# Side-chain choices for a minibinder against MJ1642

The site on MJ1642, an uncharacterized protein from Methanocaldococcus jannaschii, posed a problem of mixed chemistry. Its helices presented aliphatic and aromatic side chains, bordered by charged groups and loops. A binder had to fit the nonpolar surface while compensating any polar group that it stripped of water.

Target sequence: MEELGRNVDVSIFRILRFMNLRKYIGIDNEMLMYYFGKELSKNLNFKNFKELSNFYKEYKLGRIEMVSENPIKIRIYDCISCSGLPDVGKPLCHFEAGFLAGYIENVFNKKCYIIETHCWGLGNKFCQFEVRLVDNKKSENCFASSGDCNGYFGKNRTKKL

Starting sequence of the 83-residue minibinder: NPVEKDFFKQVDKVVEESGQDPVVKAVGKTAKHFFKFAAKYIIDNADDDETDDDIEEILLILYDLLFAIFQFFAQVILHIRNQ

This is the structural model for those sequences.
């Protein structure tokens, strides 16, 4: 691996979710990570959960399991984004939430609503997501756990200096 | 848009250096689509007193952030593939 630019440590990937991107570009870092993950999983186009699980294993993103199919609950052990981080009173795995949402929407051909119910950032020792399918209408139907559908590109960016 | 054009060019360069690795290509496609979408939002929602230079500065910040994310993924993917 001759440098494709420079070495990038996993800590850099983790730190991005704590930066105040809204100040500089008017986009919340949580939303950036979520929609980047969602677009990526849609482009990778996994056909079933086994392919998704194999991808997580191959690229060491964590160990992913389907805990329940109805309702859909997905768990990630040793998550690359948050494993080992302290309890900060909030979920941190925005990339994974998006990644899973994109996978679910592709496989079911329906929009979905996803929340992270367990996270290292909440004091847990694994990450877990609950996913709910919604009717796939042309409308902008979005059920965000933090209201991110309505404010996902923040308008009030701080003056750049 | 020159900032977007340069971003796409540099992403394509990394994809080429990867030997057109399918996963690196997917991450690159994602980065380019997200840049285009976010840049349009920034331009469409510019304040009345923001100049073209002000907008370009913001787009360059977006460039640096998205390219860093892309390079992180590309580097990780190629490291694992080469084992």
């Amino acid at each position: 691996m001759e440098e494709l630019g420079r070495n990038v440590d996993v800590s850099i990937f983790r730190i991005l979710r704590f930066m105040n991107l809204r100040k500089y570009i008017g986009i919340d870092n949580e939303m950036l990570m979520y929609y980047f993950g969602k677009e990526l999983s849609k482009n990778l186009n996994f056909k079933n959960f086994k392919e998704l699980s194999n991808f997580y294993k191959e690229y060491k993103l964590g160990r992913i399991e389907m805990v329940s199919e109805n309702p859909i609950k997905i768990r990630i052990y040793d998550c690359i984004s948050c494993s080992g981080l302290p309890d900060v009173g909030k979920p941190l795995c925005h990339f994974e939430a998006g990644f899973l949402a994109g996978y679910i929407e592709n496989v079911f051909n329906k929009k979905c609503y996803i929340i992270e119910t367990h996270c290292w950032g909440l004091g847990n020792k694994f990450c877990q997501f609950e996913v709910r399918l919604v009717d796939n209408k042309k409308s902008e139907n979005c059920f965000a756990s933090s209201g991110d559908c309505n404010g996902y590109f923040g308008k009030n960016r701080t003056k750049k200096l | 848009n020159p900032v977007e054009k340069d971003f796409f060019k540099q992403v394509d360069k990394v994809v080429e250096e990867s030997g057109q690795d399918p996963v690196v290509k997917a991450v690159g496609k994602t980065a380019k689509h997200f840049f285009k979408f976010a840049a349009k939002y920034i331009i469409d929602n510019a304040d009345d007193d923001e100049t073209d230079d002000d907008i370009e500065e913001i787009l360059l910040i977006l460039y640096d952030l998205l390219f860093a994310i892309f390079q992180f993924f590309a580097q990780v993917i190629l490291h694992i593939r080469n084992q």

All structures here were computed, so every effect on binding is a prediction, not a measurement. Each design was made from and compared with the template, the best sequence up to that point. The starting binder, which met the target mainly through its second and third helices, was the first template.

## V27A

Shortening Val27 in the binder's second helix to alanine was predicted to be tolerated, leaving the template unchanged. Valine had rested against target Leu40, whereas alanine only grazed Leu40 and Phe36. The binder shifted and its Ala31 met target Phe36, which may have compensated.

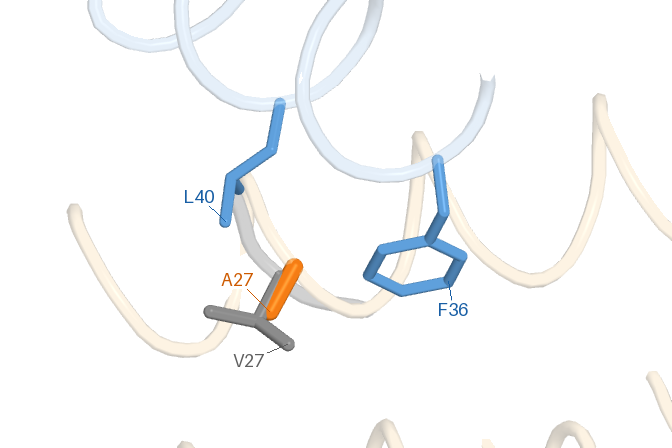
V27A beside target Phe36 and Leu40, with the old side chain gray, the new one orange and target residues blue. These views use one predicted model apiece and draw its polar contacts as dashes; some don't hold up in repeat predictions, and the text doesn't count them.

## Q75H

Q75H, in the third helix, was predicted to be neutral and was not kept. Glutamine had skimmed target Arg6 and Val8, while histidine lay against Gly5 and Val8 and hydrogen-bonded to the Gly5 backbone. That bond may have done little more than replace one to water.

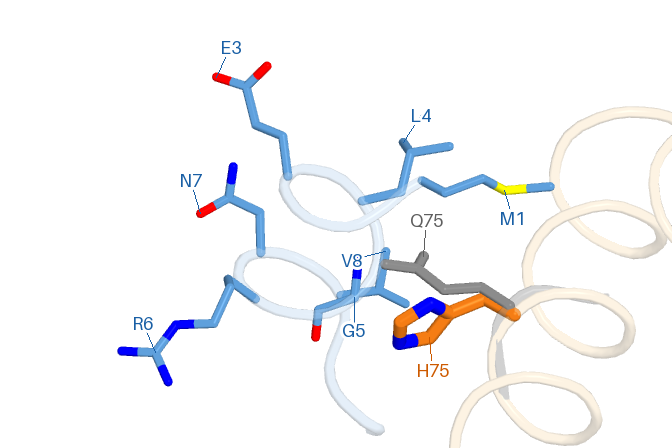
Q75H near target Gly5, Arg6 and Val8.

## Y41Q, N45A and F72I

Together, Y41Q, N45A and F72I were predicted to be damaging. In the template, binder Tyr41 had hydrogen-bonded to the backbone of target Phe153, Asn45 had brushed target Arg157, and Phe72 had covered target Val8, Val10 and Phe13. The design could not be placed reliably on the target, so the loss of two aromatic rings was only a plausible cause.

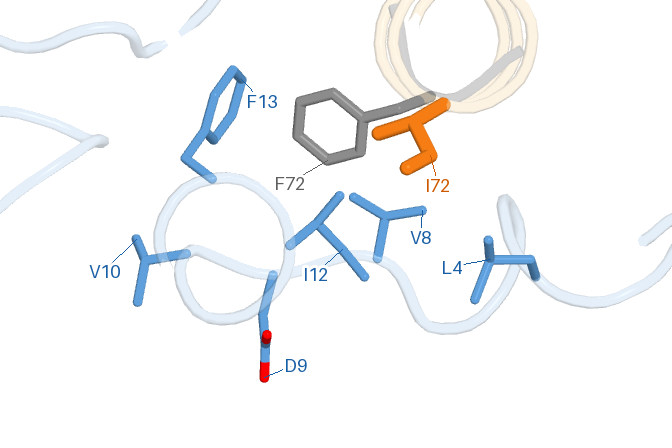
F72I with target Val8, Val10 and Phe13.

## N45Q, I61L and F72P

The prediction for N45Q, I61L and F72P was also damaging, with no dependable binding geometry. Binder Ile61 had touched target Ile25, and leucine altered the branching there. Proline removed the binder's Phe72 ring and could have distorted the third helix, although its effect was not isolated.

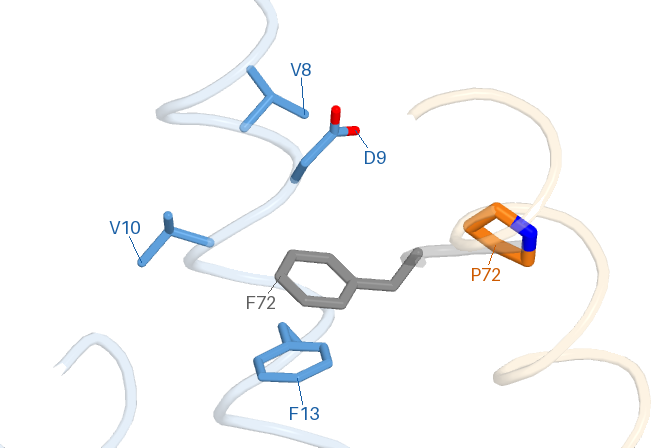
F72P with target Val8, Asp9, Val10 and Phe13.

## V23W, F37L and D54W

Combining V23W, F37L and D54W was predicted to be severely damaging. Binder Val23 had nestled against target Leu44 and Phe55, and Phe37 against target Phe153, while binder Asp54 had lacked a stable partner. Tryptophan may have overfilled the valine's space, but the modeled complex was too uncertain to assign a cause.

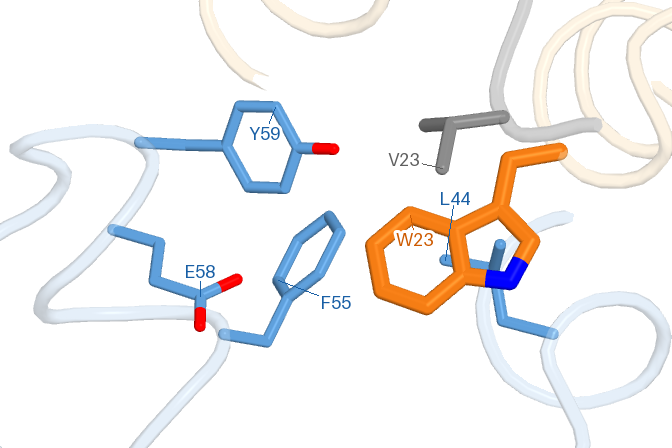
V23W among target Leu44, Phe55, Glu58 and Tyr59.

## V27I, I58K and Q71K

The design with V27I, I58K and Q71K was predicted to be tolerated and did not replace the template. Binder Ile27 still met target Leu40. Lys58 preserved isoleucine's contact with target Ile25 but not Arg157, and the previously unengaged position 71 formed a salt bridge to target Glu2. The binder shifted, and the new charge pair came with no net benefit.

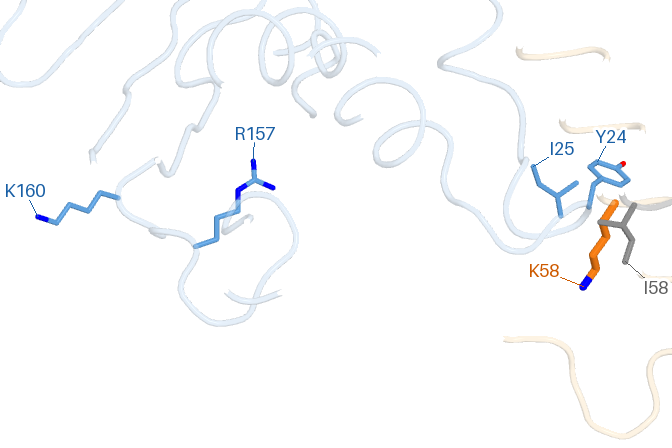
I58K near target Tyr24, Ile25, Arg157 and Lys160.

## H33K and L65F

H33K with L65F was predicted to be strongly advantageous, and both entered the template. In the third helix, Leu65 had reached target Met19 and Leu21; phenylalanine added Leu16, Asn29 and Leu32. In the second, Lys33 replaced histidine's hydrogen bond to target Glu39 with a salt bridge. Binder Asp47 also paired with target Lys159.

A better-filled hydrophobic patch and complementary charges could both have contributed, since neither substitution was tried alone.

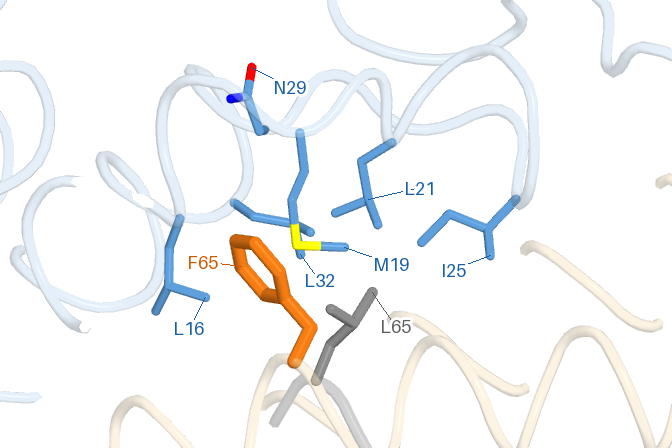
L65F among target Leu16, Met19, Leu21, Asn29 and Leu32.

## V27I, F37E and H79E

Adding V27I, F37E and H79E was predicted to be tolerated, and none was retained. Binder Ile27 held target Leu40 but lost Phe36, and Glu37 reached target Tyr152 and Phe153, where the template's phenylalanine had no lasting contact. Position 79 exchanged target Val8 for a salt bridge to Arg6 and a hydrogen bond to Asn7, possibly offset by repulsion from target Glu2.

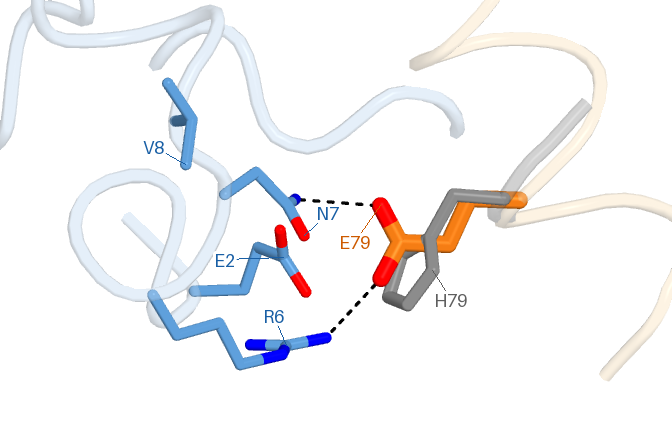
H79E with target Glu2, Arg6, Asn7 and Val8.

## H79E

On its own, H79E was predicted to be damaging. Histidine, near the end of the third helix, had leaned on target Val8, whereas glutamate scarcely reached target Asn7. The salt bridge of the preceding design did not recur, suggesting that it depended on context.

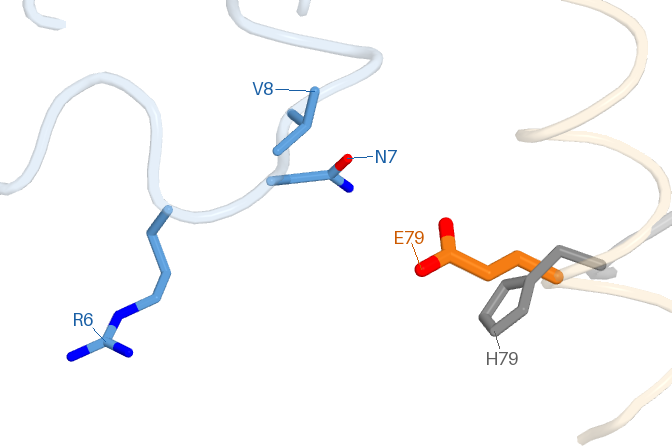
H79E beside target Arg6, Asn7 and Val8.

## E50Y and H79Y

Two tyrosines, E50Y and H79Y, were predicted to be damaging. Tyr79 moved from target Val8 to Glu3, Leu4 and Gly5, hydrogen-bonding to the Glu3 backbone. In a binder loop, Tyr50 forfeited glutamate's salt bridge to target Arg157 and found no steady replacement. Either change could have explained the decline.

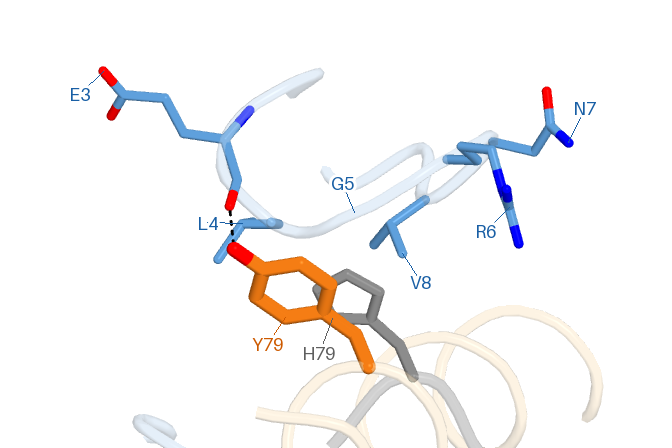
H79Y along the target segment from Glu3 to Val8.

## F37D, I58K and H79E

As a group, F37D, I58K and H79E were predicted to be advantageous, and all were carried forward. Position 37 remained without a steady partner, Lys58 kept target Ile25 but lost Arg157, and Glu79 left target Val8 for a faint contact with Leu4.

These contacts did not explain the gain, especially as H79E alone had been damaging. An indirect effect was possible, because binder Phe34, Ile42 and Phe73 newly met target Phe36, Ile25 and Leu61, respectively.

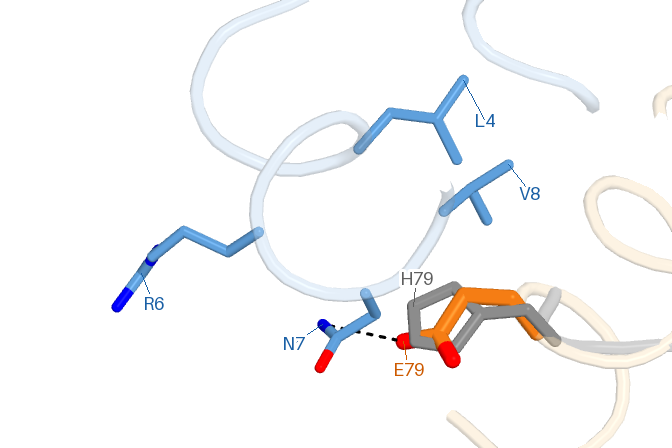
H79E near target Leu4, Arg6, Asn7 and Val8.

## E79Q

Removing a charge through E79Q was predicted to be neutral, so glutamate stayed. Where glutamate had grazed target Leu4, glutamine lay along Gly5, Arg6 and Val8 and hydrogen-bonded to the backbone of the first two. As with Q75H, extra bonds to this loop brought no evident reward.

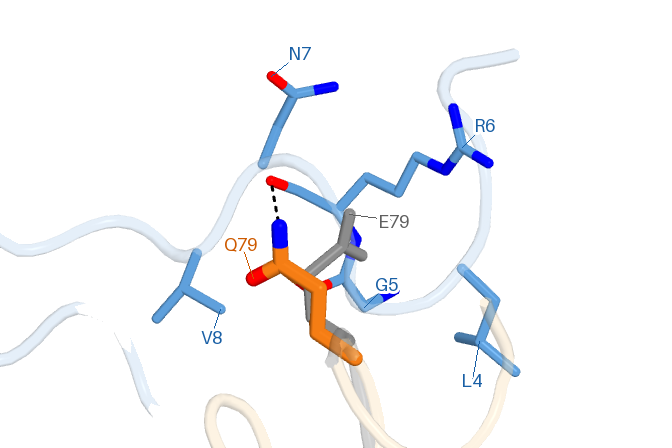
E79Q beside target Leu4, Gly5, Arg6 and Val8.

## I42F and I80M

I42F and I80M were predicted to be tolerated together, and the template stood. Binder Phe42 touched target Ile25 and Ile27, and Met80 touched target Tyr59 and Lys60, just as the isoleucines had. Both positions seemed to accept more than one hydrophobic shape.

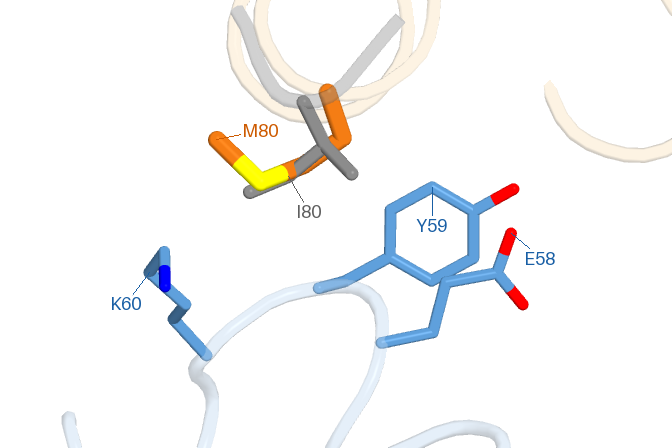
I80M against target Glu58, Tyr59 and Lys60.

## F72V

The single substitution F72V was predicted to be severely damaging. The binder's ring had spanned target Val10, Phe13 and Ile80, while valine reached only Val8 and Val10. Hydrophobicity alone was apparently insufficient without the ring's reach, and valine's lower helix propensity may have added to the cost.

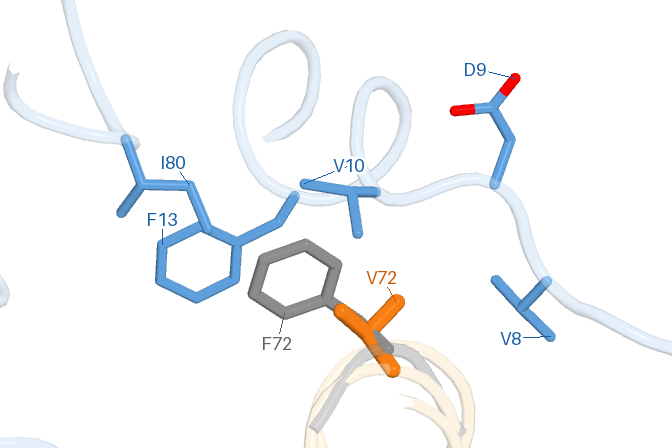
F72V among target Val8, Val10, Phe13 and Ile80.

## D37L and F72Q

Pairing D37L with F72Q was likewise predicted to be highly damaging. Binder Leu37, like the aspartate, had no persistent contact. Gln72 touched target Val10, Ile12 and Phe13 and hydrogen-bonded to the backbones of Val10 and Phe13, but lost target Ile80. Given F72V, the likeliest reading was that polar bonds could not replace the ring's packing.

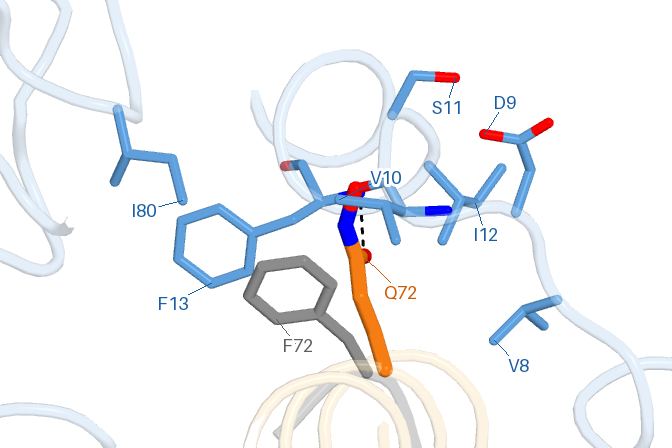
F72Q with target Val10, Ile12, Phe13 and Ile80.

## F34V

F34V, in the second helix, was predicted to be advantageous and joined the template. Valine retained target Tyr35 and Phe36 while releasing Leu32, which binder Leu62 then touched. Binder Asp37 also gained a hydrogen bond to target Tyr35. The smaller side chain may have let its neighbors settle more closely onto the target.

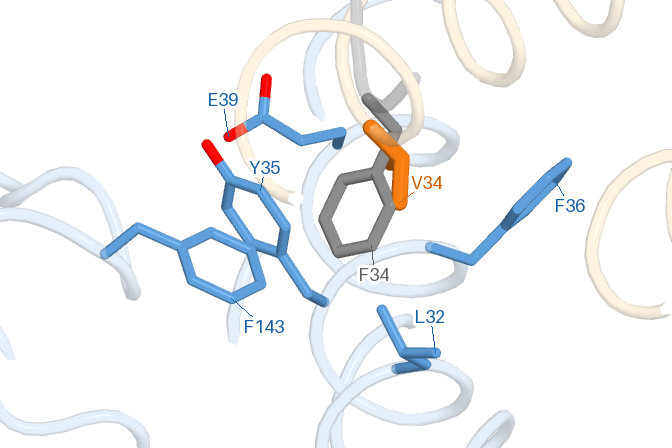
F34V beside target Leu32, Tyr35 and Phe36.

## A68I and V76L

Enlarging two third-helix residues with A68I and V76L was predicted to be tolerated, and neither was kept. Ile68 added target Ile12 to alanine's contact with Leu16. Val76 had sat against target Leu4, Val8 and Tyr59, whereas leucine only skimmed Val8, Tyr59 and Leu61. A gain and a loss may have canceled.

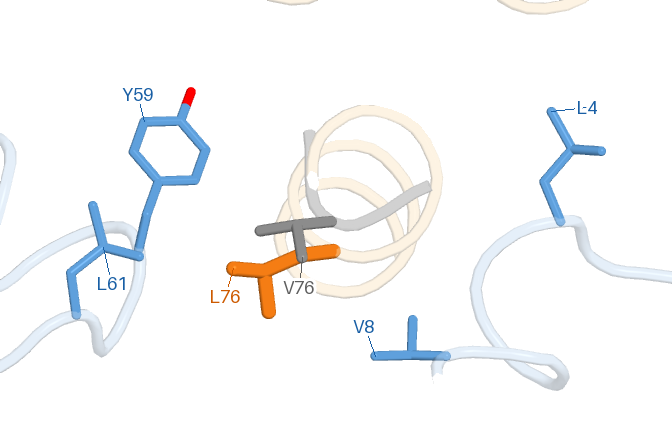
V76L among target Leu4, Val8, Tyr59 and Leu61.

## H33K, F34V, F37D, I58K, L65F and H79E together

The best design overall carried H33K, F34V, F37D, I58K, L65F and H79E. It was predicted to be far better than the start, and its interface was modeled with confidence.

Final sequence: NPVEKDFFKQVDKVVEESGQDPVVKAVGKTAKKVFKDAAKYIIDNADDDETDDDIEEKLLILYDFLFAIFQFFAQVILEIRNQ

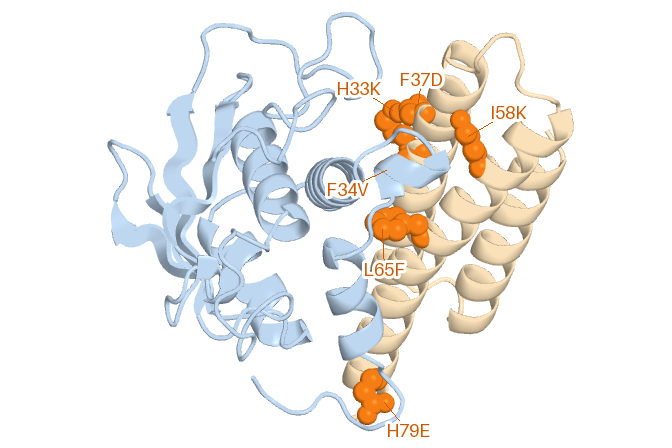
The final complex, with the target pale blue, the binder pale orange and side chains that differ from the start as orange spheres.

## What the predictions favored

The predictions favored a hydrophobic face on the binder's third helix. Phe72, against target Val8, Val10, Phe13 and Ile80, had the clearest support, since every design replacing it fared worse. Phe65 covered the patch around target Leu16, Met19 and Leu32, although it shared its credit with Lys33. Binder Ile69 and Phe73 extended this face but were never varied.

On the second helix, the favored design placed small side chains at 27, 30, 31 and 34 against target Phe36, with valine preferred to phenylalanine at 34. Beside them, binder Lys33 and Asp37 hydrogen-bonded to target Tyr35, and Thr30 to target Asn43. Binder positions 27, 42, 68 and 80 accepted other nonpolar residues without benefit.

The predictions argued against smaller or polar residues at binder position 72 and, less certainly, against tryptophan at 23 or tyrosine at 50 and 79. Glu79 was favored only alongside Asp37 and Lys58, and no design that added hydrogen bonds to the target's N-terminal loop improved on its template. Overall, they favored matching side-chain size to each hydrophobic patch, with aromatic rings at 65 and 72 and a compact residue at 34.